Mutational analysis of a minibinder against a Pseudoalteromonas diguanylate cyclase

The binder covers a mixed surface of a diguanylate cyclase from an unclassified Pseudoalteromonas, made up of several β-strands, their adjoining loops and one side of a helix. It is an 80-residue minibinder that meets this surface with two helices and two strands. Every structure and outcome described here is the judgement of a predictive model, and none is an experimental measurement.

Target sequence: MSLIYWDIDNYKKINNDYGHANGDLVLIKAVKRVYNGINTNDLFGRICGEEFVILATSGSEEEAKAIPVQLRLALANNPFRLNEQSINVTASFGVINIQCNKQCYKSS

Starting binder sequence: PPPNRQLVYDGPPSPALERAEQRRRSRLLALFARAQREGLSYAEIEREFYRIQRDARDELARIVEEEGRTSRPFDIPYAQ

In the starting complex, the binder's first helix lies over target L3, Y5, I47 and C48, and its second over target L43 to R46. Its first strand runs by target D24, F44 and R46, while its second strand and tail reach target I28, V31 and Y35. Mutations are always in the binder. Each design is compared with the reference, the best design up to that point, which is initially the starting sequence.

(1) E46→A is predicted to bind much better. This position in the binder's second helix touches target L43 both before and after the mutation, so the contacts alone do not explain the gain. One plausible reading is that a negative charge is poorly accommodated beside this nonpolar side chain. The design becomes the reference.

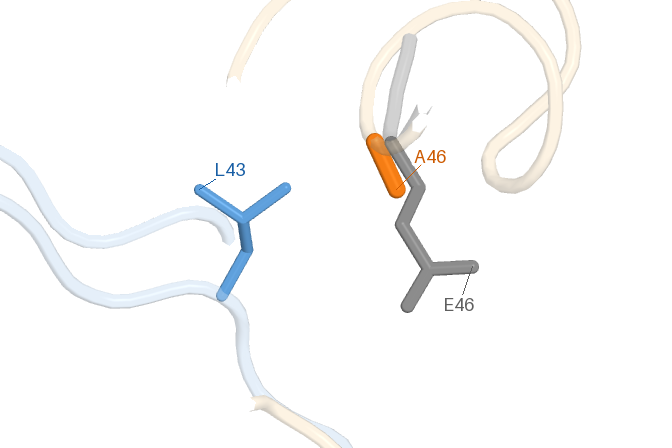
E46→A beside target L43, with the old side chain in gray, the new one in orange and the target in blue. Only one of the repeated predictions is pictured each time, with dashes for its possible hydrogen bonds; the text follows the consensus of the predictions, so the two can differ.

(2) With V8→L, predicted binding is improved. Valine, in the binder's first strand, rests against target D24; leucine keeps that contact and extends to target I28. The longer side chain probably buries more of the greasy face of the target helix. L8 joins A46 in the reference.

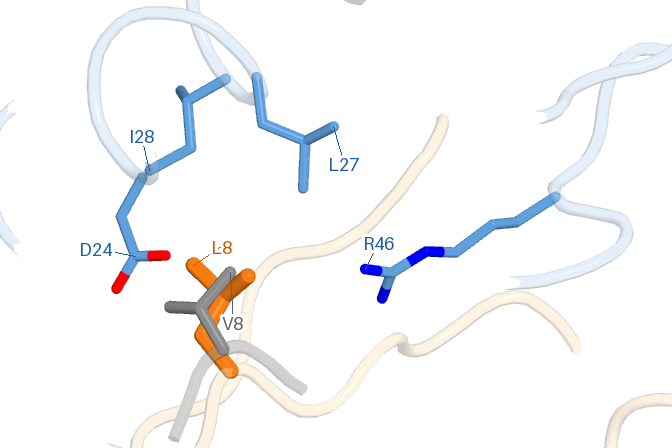
V8→L with target D24, L27, I28 and R46.

(3) A46→R leaves predicted binding unchanged. In the current reference the alanine has no consistent partner, whereas arginine reaches target L43. Since a long, positive side chain does as well as a small one, the original glutamate's drawback seems to be its negative charge more than its size. The reference keeps alanine.

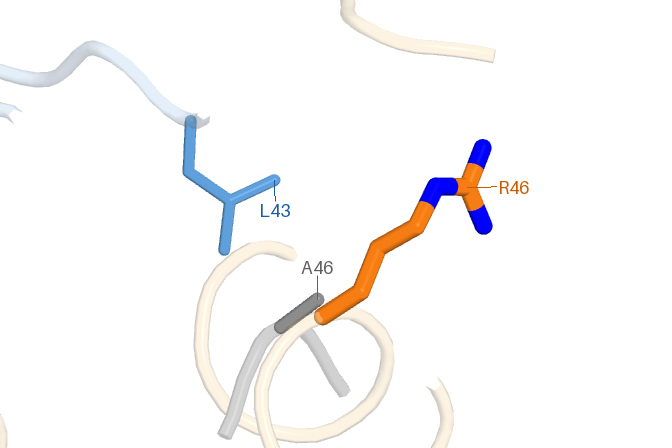
A46→R beside target L43.

(4) N4→Q + E21→W + Y50→I is computed to be unfavorable. Tryptophan settles against target C48 and G49, which the glutamate only grazes. However, Q4 loses the asparagine's hydrogen bond to the backbone of target F44, and I50 gives up the tyrosine's contact with target L43. These losses may outweigh the new packing, though the mutations cannot be judged separately. None is kept.

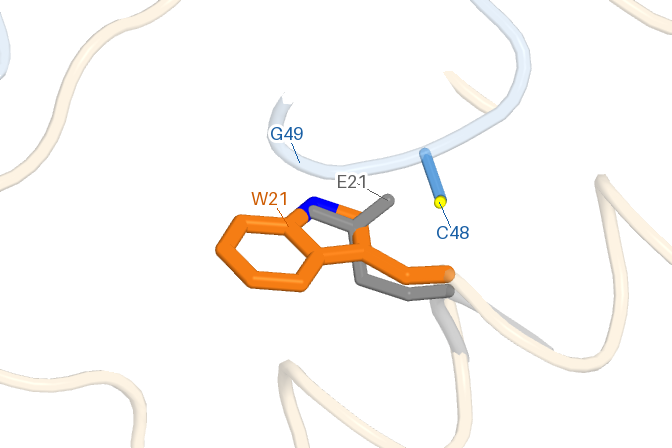
E21→W with target C48 and G49.

(5) For L7→I, predicted binding is unchanged. Leucine, in the binder's first strand, only brushes target R46, while the isoleucine design forms a backbone hydrogen bond to it. Branching at the β-carbon generally suits a strand, but here it brings no discernible benefit, and the reference stands.

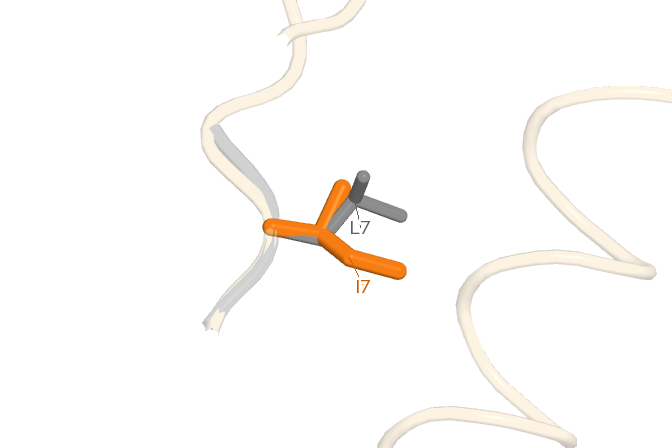
L7→I, with no target residue near enough to be drawn.

(6) L7→I + A46→R + Y78→R is predicted to boost binding. I7 again makes its backbone hydrogen bond to target R46, and the binder's own R46 lies against target L43. In the tail, R78 skims target Y35, where the tyrosine has no lasting contact. The first two mutations are neutral individually, so the gain could arise from position 78 or from the combination. All three enter the reference.

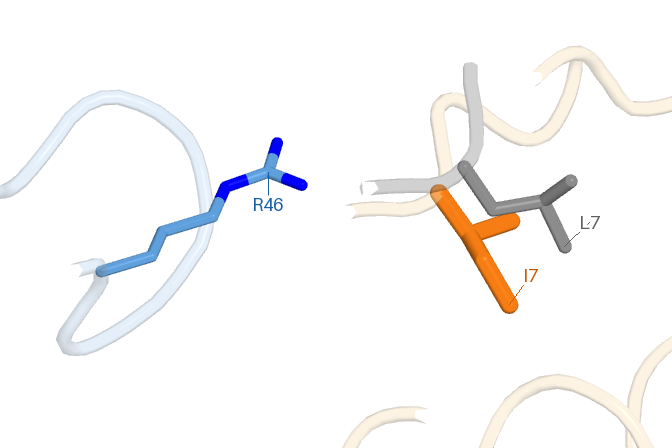
L7→I with target R46.

(7) R24→K is computed to be neutral. Arginine, in the binder's first helix, lies against target R46 and I47 and hydrogen-bonds to the I47 backbone, despite the like charge of target R46. Lysine still touches I47 but bonds to the R46 backbone instead. Either long, basic side chain can apparently serve this stretch of main chain. R24 is retained.

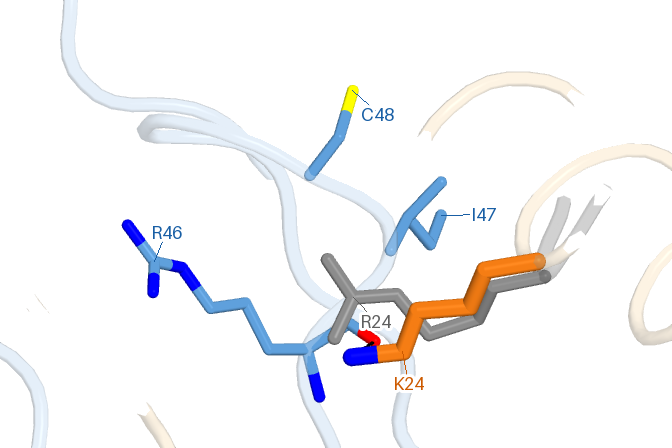
R24→K with target R46, I47 and C48.

(8) With I76→K, predicted binding is sharply reduced. Isoleucine, in the binder's second strand, nestles among target V31, F44, G45 and F52, and lysine holds none of these contacts. The binder shifts, and its N4 and I7 lose their hydrogen bonds to the target. This nonpolar site probably cannot bury a charge, and filling it appears to help hold the binder in register. The mutation is discarded.

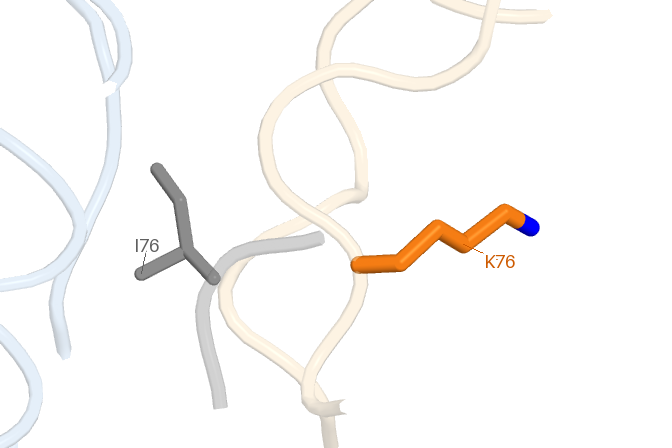
I76→K, with the reference superimposed on the new model and no target residue near enough to be drawn.

(9) E21→K + F32→K + I76→S is predicted to bind far worse. K21 forms a salt bridge with target E51, replacing contacts with target C48 and G49. K32 leaves the phenylalanine's site on target L3 and V53 for target M1 and S2, and S76 has no stable partner. The binder again shifts and loses the N4 and I7 hydrogen bonds. The resemblance to design 8 suggests that removing I76 contributes, although the other mutations may also matter. The reference stands.

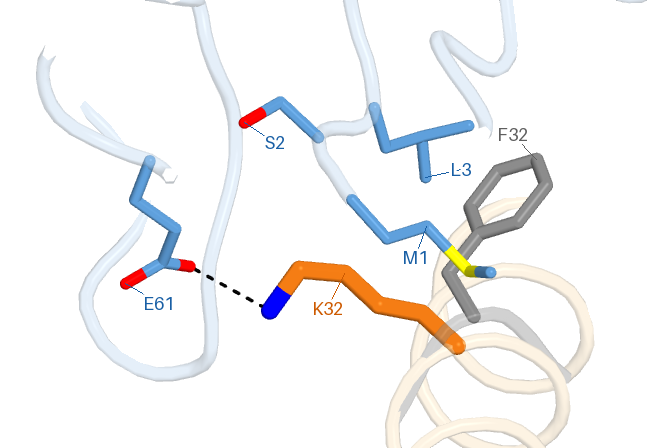
F32→K with target M1, S2, L3 and E61, the reference superimposed on the new model.

(10) P77→E is predicted to diminish binding. Both side chains, at the start of the binder's tail, lie against target Y35, but elsewhere binder F74 parts from target L27 and binder Q53 from target G45. Proline restricts the backbone and its ring fits well against aromatic faces, so the loss may reflect a looser tail or a poorer fit. Proline stays.

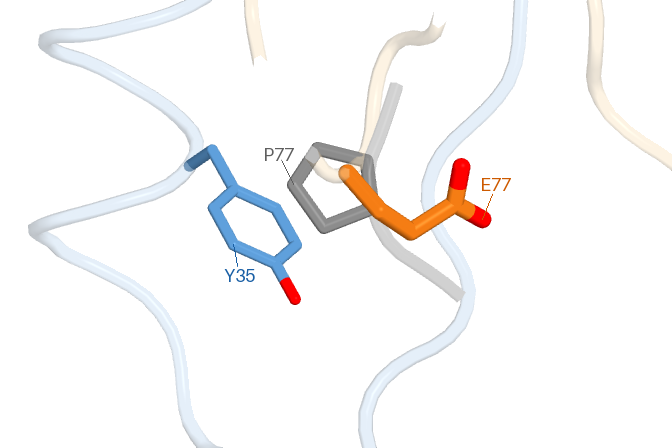
P77→E beside target Y35.

(11) P77→W is computed to be unfavorable. Tryptophan also preserves the contact with target Y35, so the local contacts offer little explanation. With both an acidic and an aromatic replacement falling short, proline's shape and rigidity seem more important than simply touching the tyrosine. The reference is unaltered.

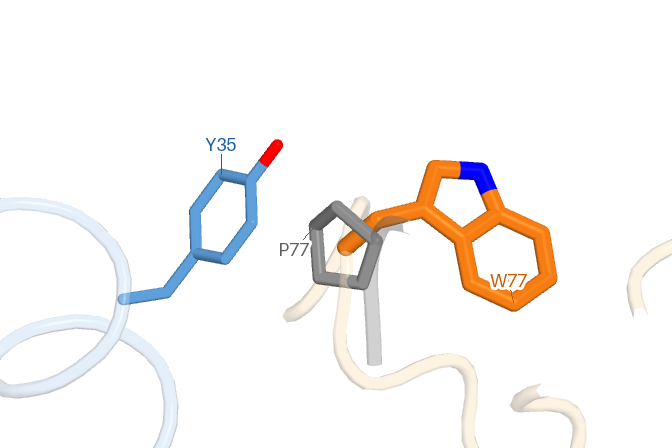
P77→W beside target Y35.

(12) For Q36→W + I45→Y + F49→H, predicted binding is greatly reduced. W36 only skirts target N97 and I98, losing the glutamine's hydrogen bond to the backbone of target Q99. Y45 trades target M1 for target L3, L43 and L55. H49 retains only target L43 from the phenylalanine's broad footprint on L43, F44, G45 and V53. A smaller, more polar ring is a likely liability on this patch, but its share of the loss is unknown. The design is set aside.

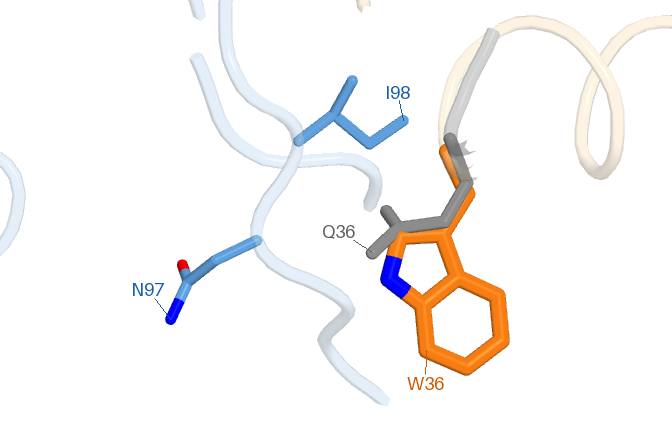
Q36→W with target N97 and I98, the reference superimposed on the new model.

(13) I7→Y + L29→F + P77→I is predicted to bind much worse. Y7 keeps the backbone hydrogen bond to target R46, and F29 adds target I47 to the leucine's contact with target Y5. I77 makes only glancing contact with target Y35. Losing proline is consistent with designs 10 and 11, but these modest contact changes do not account for so large a drop. None of the mutations is adopted.

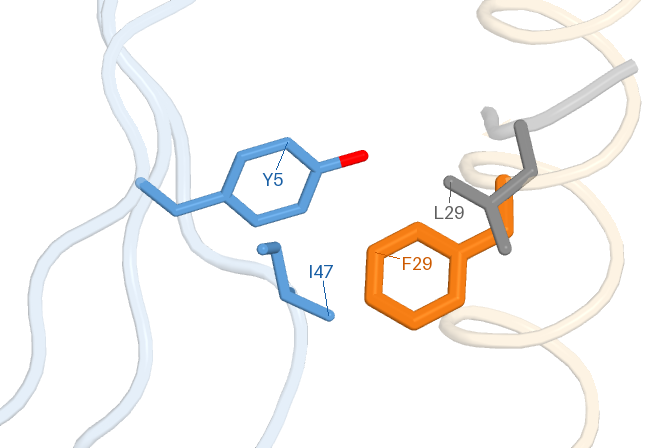
L29→F with target Y5 and I47.

(14) F32→L leaves predicted binding about the same. From the binder's first helix, phenylalanine covers target L3 and V53; leucine keeps L3 and exchanges V53 for target L55 and I98. This nonpolar patch seems to accept an aliphatic side chain as readily as an aromatic one. The reference retains F32.

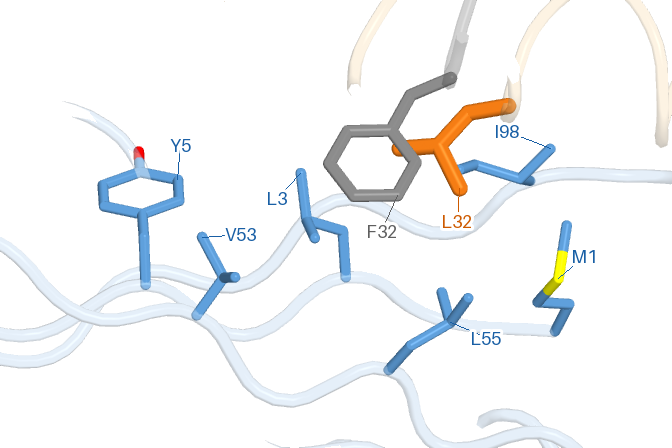
F32→L with target M1, L3, Y5, V53, L55 and I98.

(15) N4→D + Y50→R + R78→W is predicted to diminish binding. W78 gains a backbone hydrogen bond to target Y35 and touches target L43, while R50 loses the tyrosine's contact with L43. D4 no longer bonds to the backbone of target F44, perhaps because aspartate lacks the amide's hydrogen-bond donor. Design 4 loses the same interactions at positions 4 and 50, but neither design separates their effects. The reference stands.

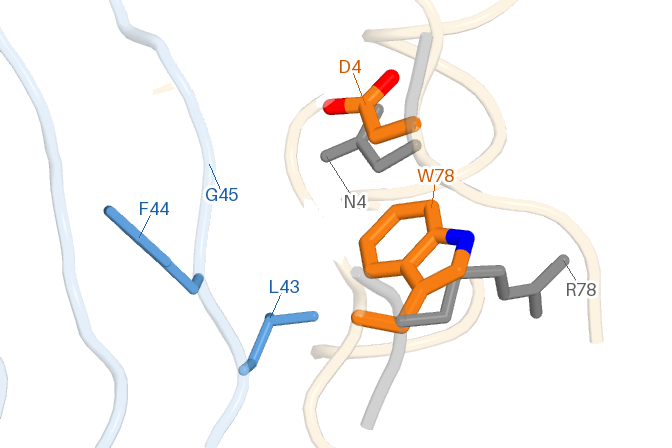
N4→D and R78→W with target L43, F44 and G45.

(16) With R78→L, predicted binding is unchanged. The arginine's marginal contact with target Y35 disappears, and leucine finds no regular partner. The gain in design 6 therefore seems not to depend on a positive charge here; removal of the tyrosine or a joint effect remains possible. R78 is kept.

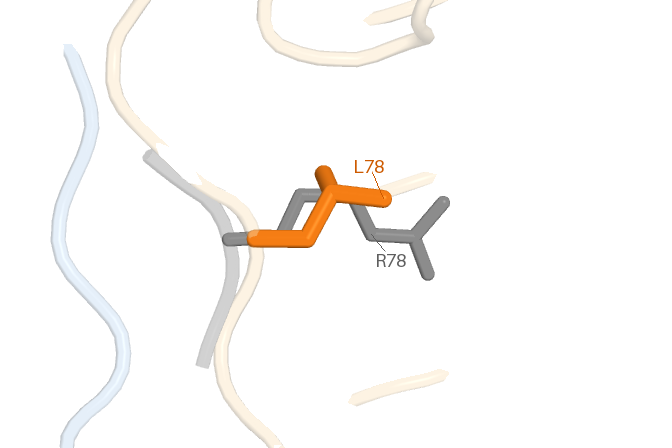
R78→L, with no target residue near enough to be drawn.

(17) R25→Y + F32→Y + F49→V is computed to be strongly unfavorable. The binder cannot be placed reliably on the target, so no new contacts can be described. The mutations remove the arginine that pairs with target E51, add a hydroxyl at the position facing target L3 and V53, and shrink the side chain spanning target L43 to G45. Any of these could contribute, and none is carried forward.

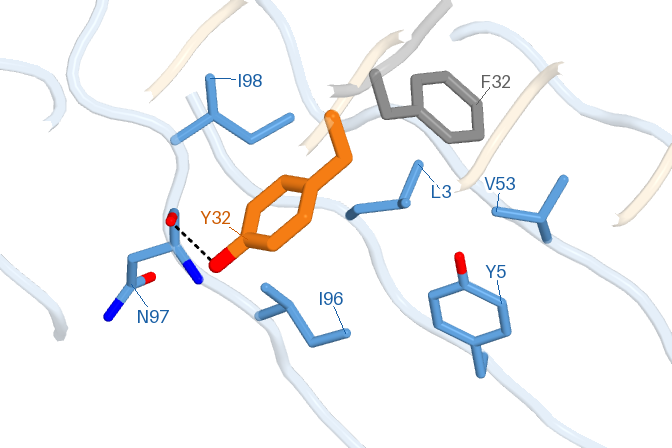
F32→Y with target L3, Y5, V53, I96, N97 and I98.

(18) L28→D is predicted to bind worse. Aspartate, in the binder's first helix, still touches target I47, but binder E21 loses its hold on target C48 and G49. A carboxylate is probably a poor substitute for leucine against an isoleucine, and aspartate is also less suited to a helix. The reference keeps L28.

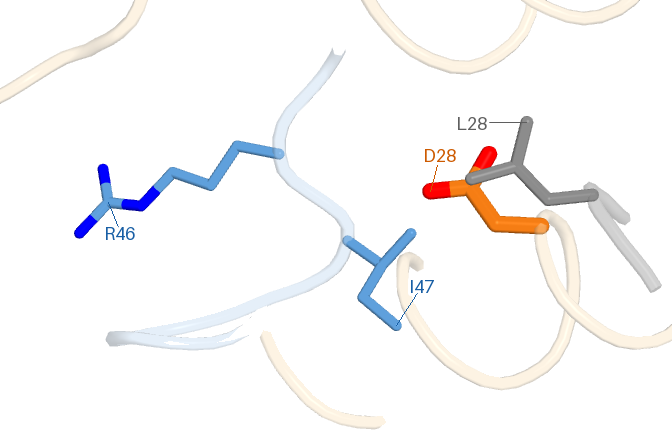
L28→D with target R46 and I47.

The best design overall is design 6, which differs from the start by L7→I + V8→L + E46→R + Y78→R. It is predicted to bind much better than the starting binder, and its interface is modelled with confidence.

Final binder sequence: PPPNRQILYDGPPSPALERAEQRRRSRLLALFARAQREGLSYAEIRREFYRIQRDARDELARIVEEEGRTSRPFDIPRAQ

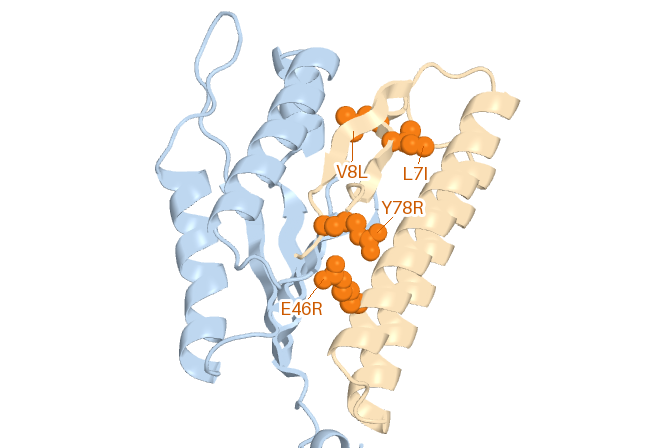
The whole final complex, with the target in pale blue, the binder in pale orange and the side chains that differ from the start as orange spheres.

For this target, the predictions favor nonpolar side chains on its nonpolar patches. The clearest evidence is for binder I76 among target V31, F44, G45 and F52, followed by L8 reaching target I28 and L28 against target I47. Binder position 32 takes phenylalanine or leucine over target L3, and position 77 favors proline beside target Y35. Binder F49, across target L43 to G45 and V53, also appears worth keeping, although it is only ever changed alongside other residues.

Among the polar contacts, the predictions accept arginine or lysine at binder position 24, bonding to the target backbone. Binder N4 and Q36, which bond to the backbones of target F44 and Q99, and binder R25, paired with target E51, are prudent to retain, as is binder Y50 on target L43, though none is tested alone. Binder position 46 accepts alanine or arginine, and position 78 arginine or leucine. The changes to avoid are an acid at binder position 28 or 46, a charged or small polar residue at 76, and the loss of proline at 77.